Biochemist: The site on this 3-aminobutyryl-CoA ammonia lyase from Eubacteriales mixes greasy side chains with charged ones and exposed backbone. How does a 90-residue minibinder cover the grease without leaving polar groups unpaired?

The target sequence: MSEQSVTFRYRMSDRDVFYGGGVVNGARSITLANEAANRLMAKVFQNTGHCIEVRKVRLYEPCFAGDYMEFMARVRKMEGNRAVLEVRSFKIIEVPENPPYPSSIDVLPEPLLSTVVQFVYETY

The starting binder: SPPTEEDVKQLALVALHFGIDPKEIKKALESGKTPEEKFQALLKLGVKHADELKPEVLALVDMIMSAKGKPSKELIDSPFFKFLMAVKNH

The predicted pose of the binder on its target:
């Protein structure tokens, strides 16, 4: 049985980097998490609904320009007419620190958790 | 309640996710002896870079505050949100 979930992948680019060191702006990752939540609402409820709460934000592995990220959104539970959604982002492919070629990438042996965000939406 | 070791770890990760140099983060962590001292040093580090960080922090706060029910108490009390507020309010 498939879960109530949405998954999409996004390659971080130089446009997503704000500050030195090549680290992608944390606000960008959370914005993409919110987009994943909106897509999940459309898929599951046929209604984008309204975000009424950002409940939790936790940060783990940072991401860099060139990294490939995967955003997985799921319905964690229902609280009456409110859906508690959880979005997890993972780094799945990274640019190696000392690449033998400019276009080199590494497929990680397992995804590295980067962010966890919980949203609450009214489903109407 | 006072910051825990986990709170310090999360705040350091927040600083890292906003692109603050890892060497500065390490120095801030080493400058304090207690979790509370380390936590305050990390907040001051965010404030040190506030002019550079503020546009993204304001956009993120705006997204969070546009939610009809406002941020949860858990979020308000979190190291993540405290960092945003320290930067925003400077």
């Amino acid at each position: 049985m498939s879960e109530q979930s949405v998954t999409f992948r996004y390659r971080m680019s130089d446009r997503d980097v704000f500050y030195g060191g090549g680290v992608v702006n944390g606000a960008r990752s959370i914005t993409l998490a919110n987009e994943a939540a909106n897509r999940l609402m459309a898929k599951v409820f046929q209604n984008t609904g309204h975000c009424i709460e950002v409940r939790k934000v936790r940060l783990y592995e940072p991401c860099f320009a060139g990294d490939y990220m995967e955003f997985m959104a799921r319905v964690r539970k229902m609280e009456g007419n409110r859906a508690v959604l959880e979005v997890r982002s993972f780094k799945i492919i990274e640019v190696p620190e000392n690449p033998p070629y400019p276009s080199s990438i590494d497929v990680l042996p397992e995804p590295l958790l980067s962010t966890v965000v919980q949203f609450v939406y009214e489903t109407y | 309640s006072p910051p825990t070791e986990e709170d310090v770890k999360q705040l350091a990760l927040v600083a890292l996710h906003f692109g603050i140099d890892p060497k500065e983060i390490k120095k801030a962590l080493e400058s304090g002896k207690t979790p509370e001292e380390k936590f305050q040093a990390l907040l001051k580090l965010g404030v040190k870079h506030a002019d550079e960080l503020k546009p993204e922090v304001l956009a993120l706060v705006d997204m969070i505050m546009s939610a009809k029910g406002k941020p949860s108490k858990e979020l308000i009390d979190s190291p993540f949100f405290k960092f945003l507020m320290a930067v925003k309010n400077h």

Structural biologist: We can follow that variant by variant, comparing each with the reference, the best binder so far. Every structure and outcome here is a computed prediction, not a measurement.

Biochemist: Binder E56, in helix 3, lies against target F18 and N25, while loop residue P71 grazes target V54. Is the E56F, P71L variant predicted to bind more strongly?

Structural biologist: No, it appears comparable. F56 keeps the same partners and L71 finds none, so the added hydrophobic surface seems to go unused.

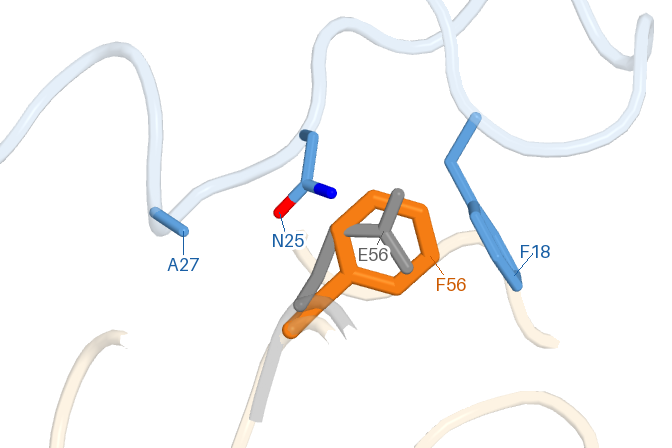
E56F beside target F18, N25 and A27, with the old side chain gray, the new one orange and target residues blue. The close-ups each come from a single predicted structure, whose polar contacts are dashed; the text counts only contacts that most of the models share.

Biochemist: In helix 1, binder L13 rests on target L59 and Y60. Does L13F disrupt the predicted association?

Structural biologist: No, it greatly promotes it, and this becomes the reference. F13 has the same neighbors, but its broad ring probably covers them better. Binder F80 also now reaches target L59.

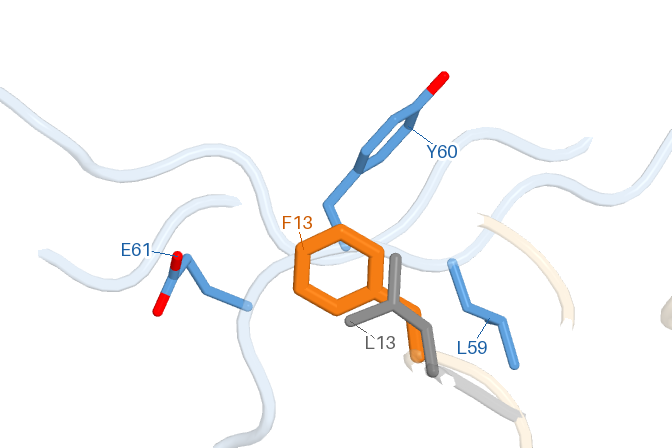
L13F with target L59, Y60 and E61.

Biochemist: Back to binder E56, against target F18 and N25. Is binding lost with E56D?

Structural biologist: No, the prediction preserves it. The shorter acid adds a hydrogen bond to target N25, with no evident benefit.

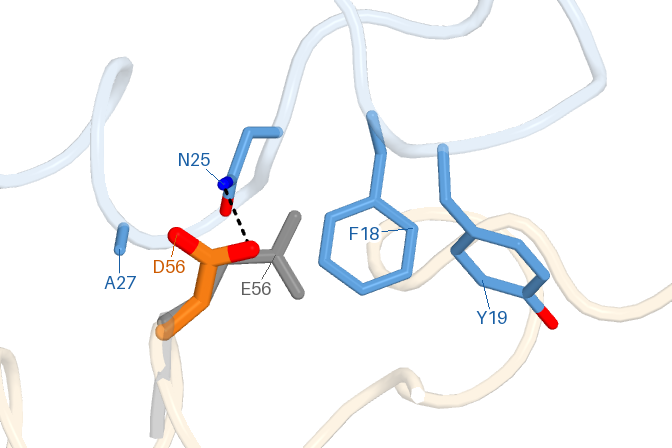
E56D with target F18, Y19, N25 and A27.

Biochemist: Binder E6, in helix 1, has no steady partner, and loop residue G69 pairs its backbone with that of target I52. Should E6D with G69E bind more strongly?

Structural biologist: Yes, it is predicted to, and both carry forward. D6 forms a salt bridge with target R58. E69 keeps the backbone bond and bridges to target R82, despite the like charge of target E53 nearby. Either ion pair could explain the gain.

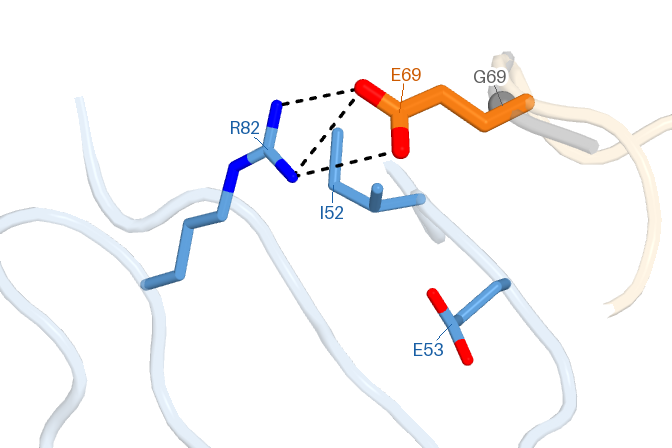
G69E with target I52, E53 and R82.

Biochemist: Binder A59, in helix 3, makes no lasting contact. Does A59Q disrupt association?

Structural biologist: No, modelled association is unaffected. Glutamine doesn't engage the target either.

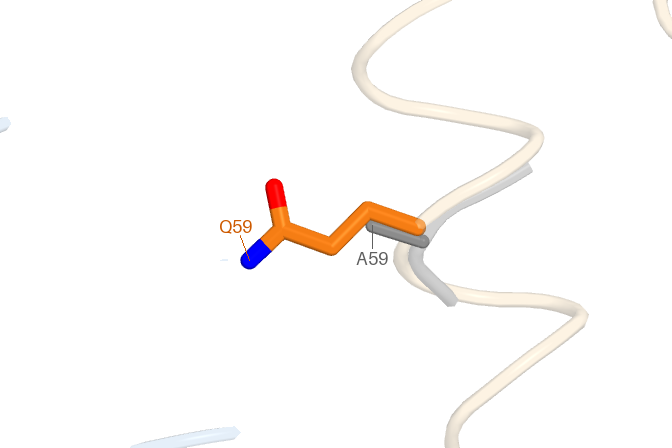
A59Q, with no target residue close enough to draw.

Biochemist: Binder F13 covers target L59 and Y60, and A67 touches target C51 and E53. Binder K68 bonds to the backbone of target C51 and I52 and forms a salt bridge with target E122. Is binding lost with F13Y, A67I and K68T?

Structural biologist: No, it is expected to hold. Y13 keeps the ring's partners, while the loop resettles: I67 meets target V54 and F119, and T68 bonds to the target's V54 backbone. These contacts may offset those the lysine gave up.

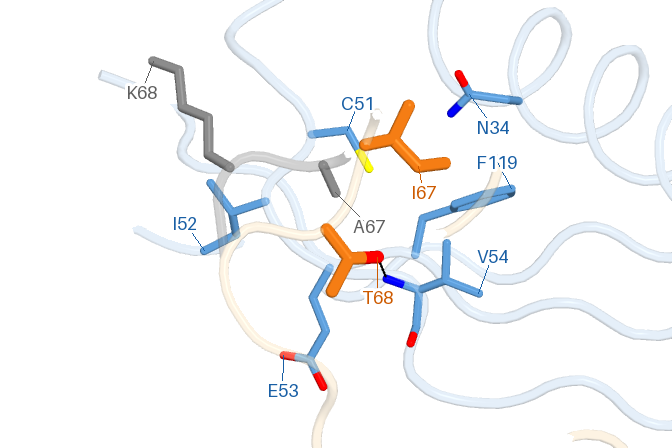
K68T and A67I near target C51, I52, E53, V54 and F119, with the old binder laid onto the new pose.

Biochemist: Binder F18, in helix 1, only brushes target Y19, N25 and A27, while L60, in helix 3, sits on target A27 and I30. Is F18A with L60N predicted to bind more strongly?

Structural biologist: No, about equally. A18 stays marginal. N60 loses target I30 but hydrogen-bonds to the target's A27 backbone, perhaps an even trade.

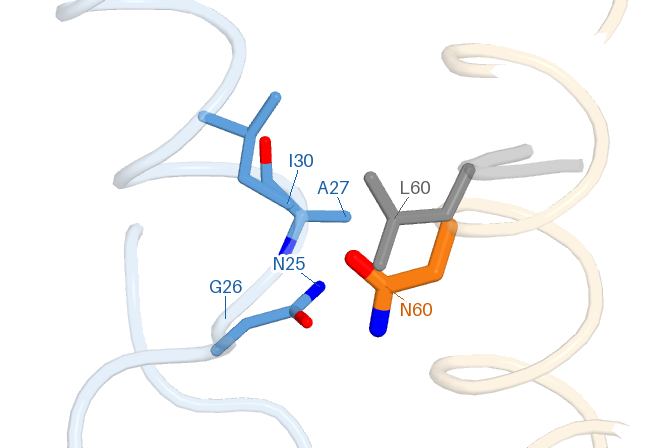
L60N with target N25, G26, A27 and I30.

Biochemist: Binder H17, in helix 1, nestles against target L59, E61 and P62 and hydrogen-bonds to the backbone of target Y60 and E61. Binder L53 touches target Y19, and E69 pairs with target R82. Do H17F, L53S and E69N disrupt association?

Structural biologist: Yes, severely, in the prediction. F17 fits among similar neighbors, but its ring cannot hydrogen-bond. S53 shifts to target F18, N69 gives up the salt bridge, and binder D6 and Q10 lose their polar links too. I suspect those lost bonds, but can't blame one substitution.

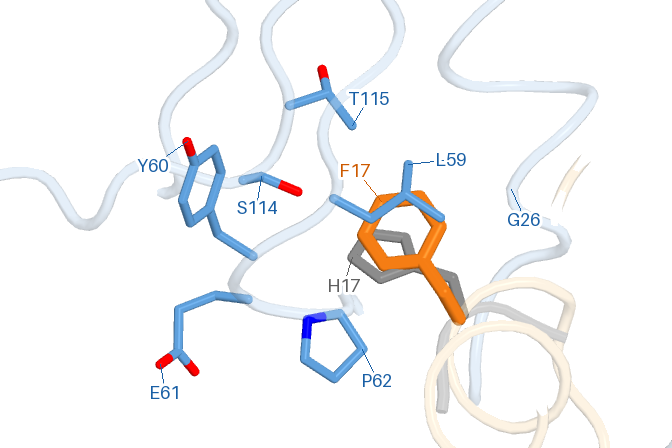
H17F with target G26, L59, Y60, E61, P62 and T115.

Biochemist: Binder V14, in helix 1, leans on target L59. Is binding lost with V14I?

Structural biologist: No, it looks preserved in the model. Isoleucine touches the same leucine, so the extra carbon seems merely tolerated.

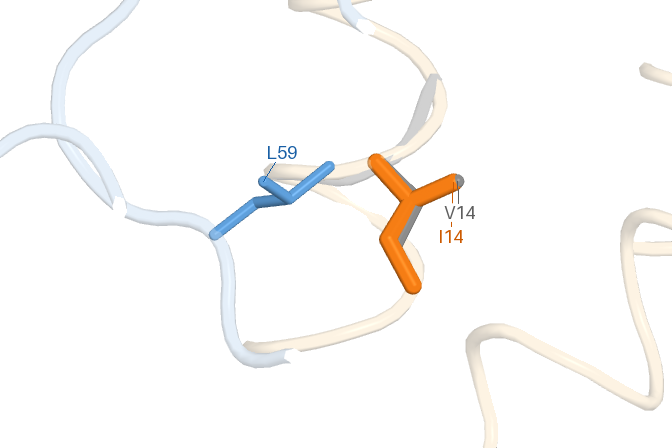
V14I beside target L59.

Biochemist: Binder Q10, on that same helix, lies along target R58 and hydrogen-bonds to the target's L59 backbone. Is Q10M predicted to bind more strongly?

Structural biologist: No, more weakly. Methionine contacts target R58 and Y60, but cannot replace the amide's hydrogen bond, which probably matters more than the added packing.

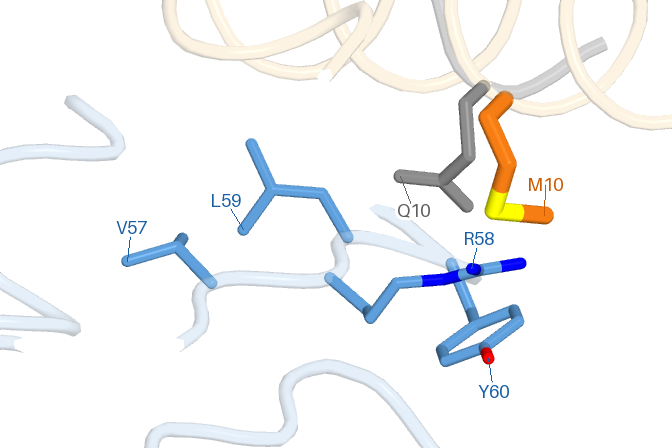
Q10M with target V57, R58, L59 and Y60.

Biochemist: Does F13V, replacing the binder's ring over target L59 and Y60, disrupt association?

Structural biologist: Yes, computed association weakens. Valine still touches both but presumably covers too little, consistent with phenylalanine outdoing leucine.

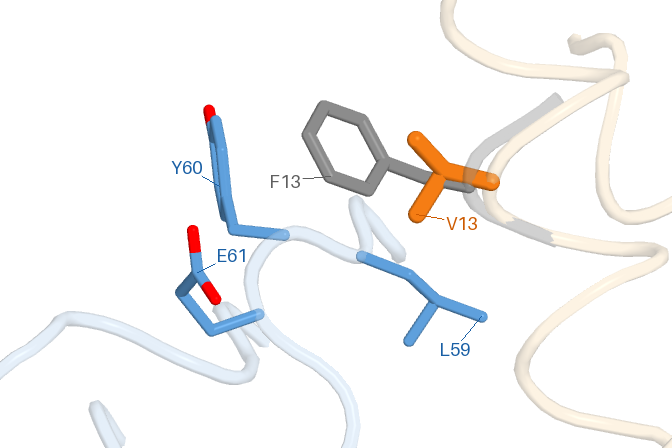
F13V with target L59, Y60 and E61.

Biochemist: Binder H17 bonds to the backbone of target Y60 and E61, E52 touches target Y19, and E56 meets target F18 and N25. Is binding lost with H17D, E52Y and E56Q?

Structural biologist: Yes, predicted binding declines. Y52 and Q56 keep their predecessors' partners, whereas D17 loses both of those hydrogen bonds. That makes H17D the likeliest cause, though it isn't isolated.

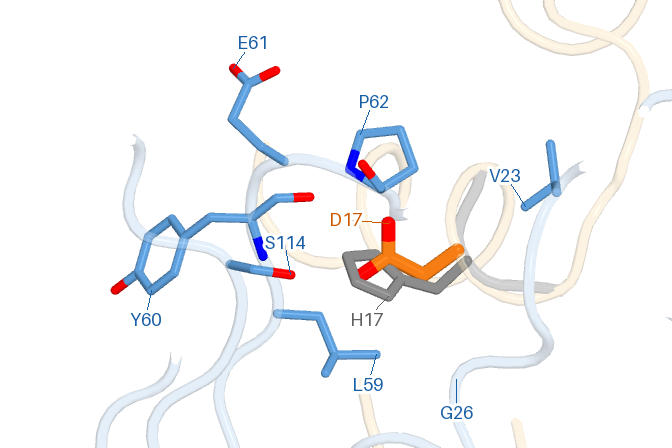
H17D with target G26, L59, Y60, E61 and P62.

Biochemist: Binder S72, in the loop, hardly reaches target E53 and R55. Should S72E bind more strongly?

Structural biologist: No, it is predicted to be comparable. The glutamate sits near the like charge of target E53 without apparent cost, perhaps because water screens them.

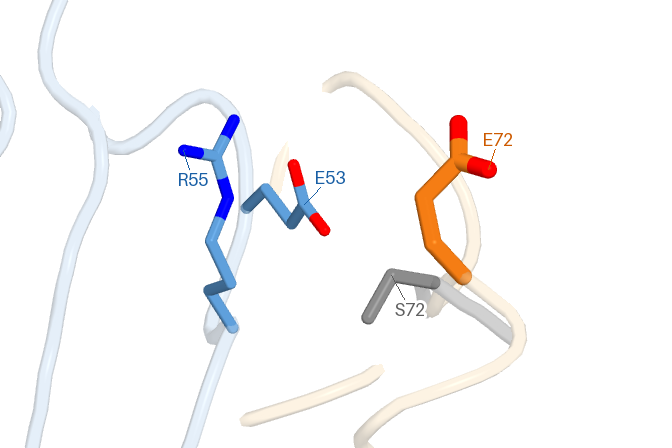
S72E with target E53 and R55.

Biochemist: Binder K68 holds target C51, I52 and E122. In helix 4, E74 skims target R55 and K56, and L75 lies across target V54 to V57. Do K68W, E74Q and L75F disrupt association?

Structural biologist: Yes, modelled association suffers. W68 touches only target V54, Q74 stays peripheral, and F75 keeps most of leucine's partners. Position 68 may be responsible: threonine also lost the salt bridge but made a new backbone hydrogen bond, and tryptophan makes none.

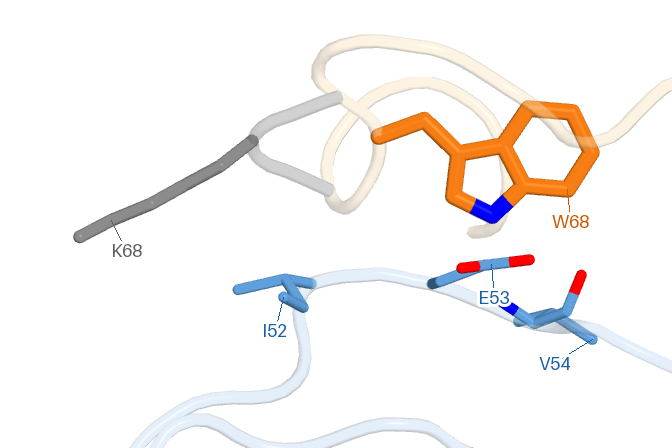
K68W near target I52, E53 and V54, with the old binder laid onto the new pose.

Biochemist: Binder F13 covers target L59 and Y60, H17 bonds to the backbone beside them, and E69 pairs with target R82. Is binding lost with F13H, H17F and E69N?

Structural biologist: Yes, predicted binding falls steeply. H13 gains a bond to the target's Y60 backbone, but F17 loses histidine's bonds and N69 the salt bridge. Both steep declines share H17F and E69N, which implicates that pair without separating them.

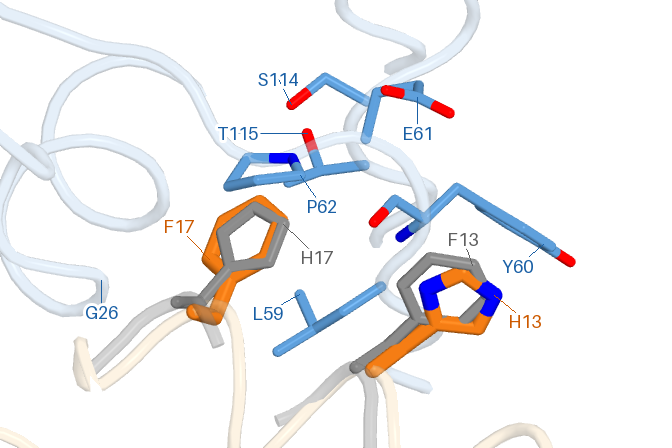
H17F and F13H with target G26, L59, Y60, E61 and P62.

Biochemist: Binder P2 has no steady contact, L53 touches target Y19, and S72 lies just within reach of target E53 and R55. Is the P2L, L53I, S72R variant predicted to bind more strongly?

Structural biologist: Yes, and it becomes the reference. R72 forms a salt bridge with target E53 and lies along target R55 despite their like charges. L2 engages nothing and I53 only grazes target F18, so arginine is the plausible contributor, though all three change together.

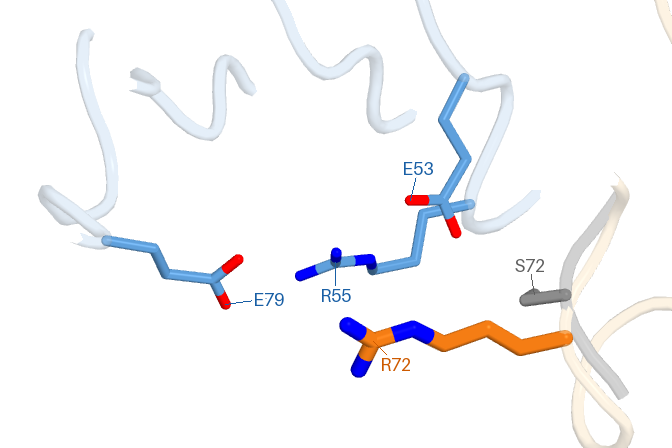
S72R with target E53, R55 and E79.

Biochemist: Binder L75 now rests on target V54 and K56. Does L75F alone disrupt association?

Structural biologist: No, the prediction is essentially unchanged. The ring extends to target R55 and V57 without benefit. That hints that the other substitutions caused the earlier decline involving L75F, although the reference has changed since.

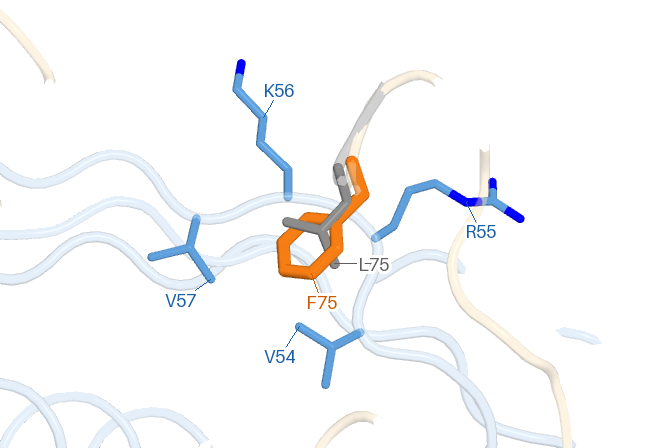
L75F with target V54, R55, K56 and V57.

Biochemist: Which design comes out best overall?

Structural biologist: The one carrying P2L, E6D, L13F, L53I, G69E and S72R. It is predicted to bind far better than the start, with a confidently modelled interface.

Its sequence: SLPTEDDVKQLAFVALHFGIDPKEIKKALESGKTPEEKFQALLKLGVKHADEIKPEVLALVDMIMSAKEKPRKELIDSPFFKFLMAVKNH

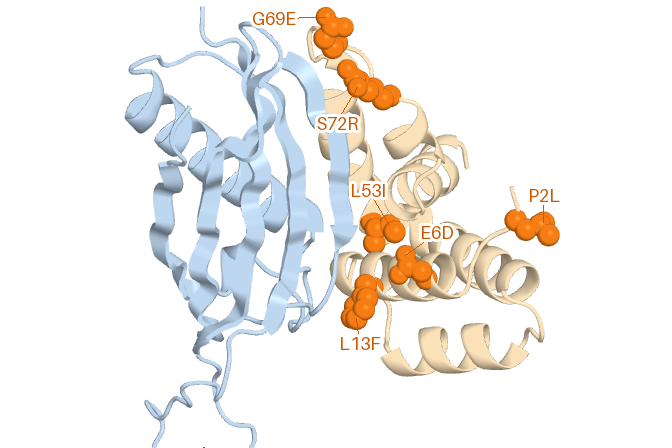
The final complex, with the target pale blue, the binder pale orange and side chains that differ from the start as orange spheres.

Biochemist: So what does this target want from a binder?

Structural biologist: The predictions favor a helix 1 that combines packing with hydrogen bonds to exposed backbone. Binder position 13 wants a large aromatic ring over target L59 and Y60, the clearest single gain. Beside it, Q10 and probably H17 are worth keeping for their bonds to the backbone of target L59 through E61.

The binder's loop pairs its backbone with target I52, and the favored charges complement their neighbors: acids at binder 6 and 69 for target R58 and R82, and bases at 68 and 72 for target E122 and E53. That evidence comes mostly from combined substitutions. Binder L60, M63, I64, L75 and F80 supply hydrophobic cover around target I30, V54 and V57.

The predictions argue against a small side chain at binder 13, against trading hydrogen-bonding groups for hydrophobic ones at 10 or 17, and, less certainly, against aspartate at 17, tryptophan at 68 or asparagine at 69. Extra bulk at 14, 56, 59 or 75 brings no predicted gain.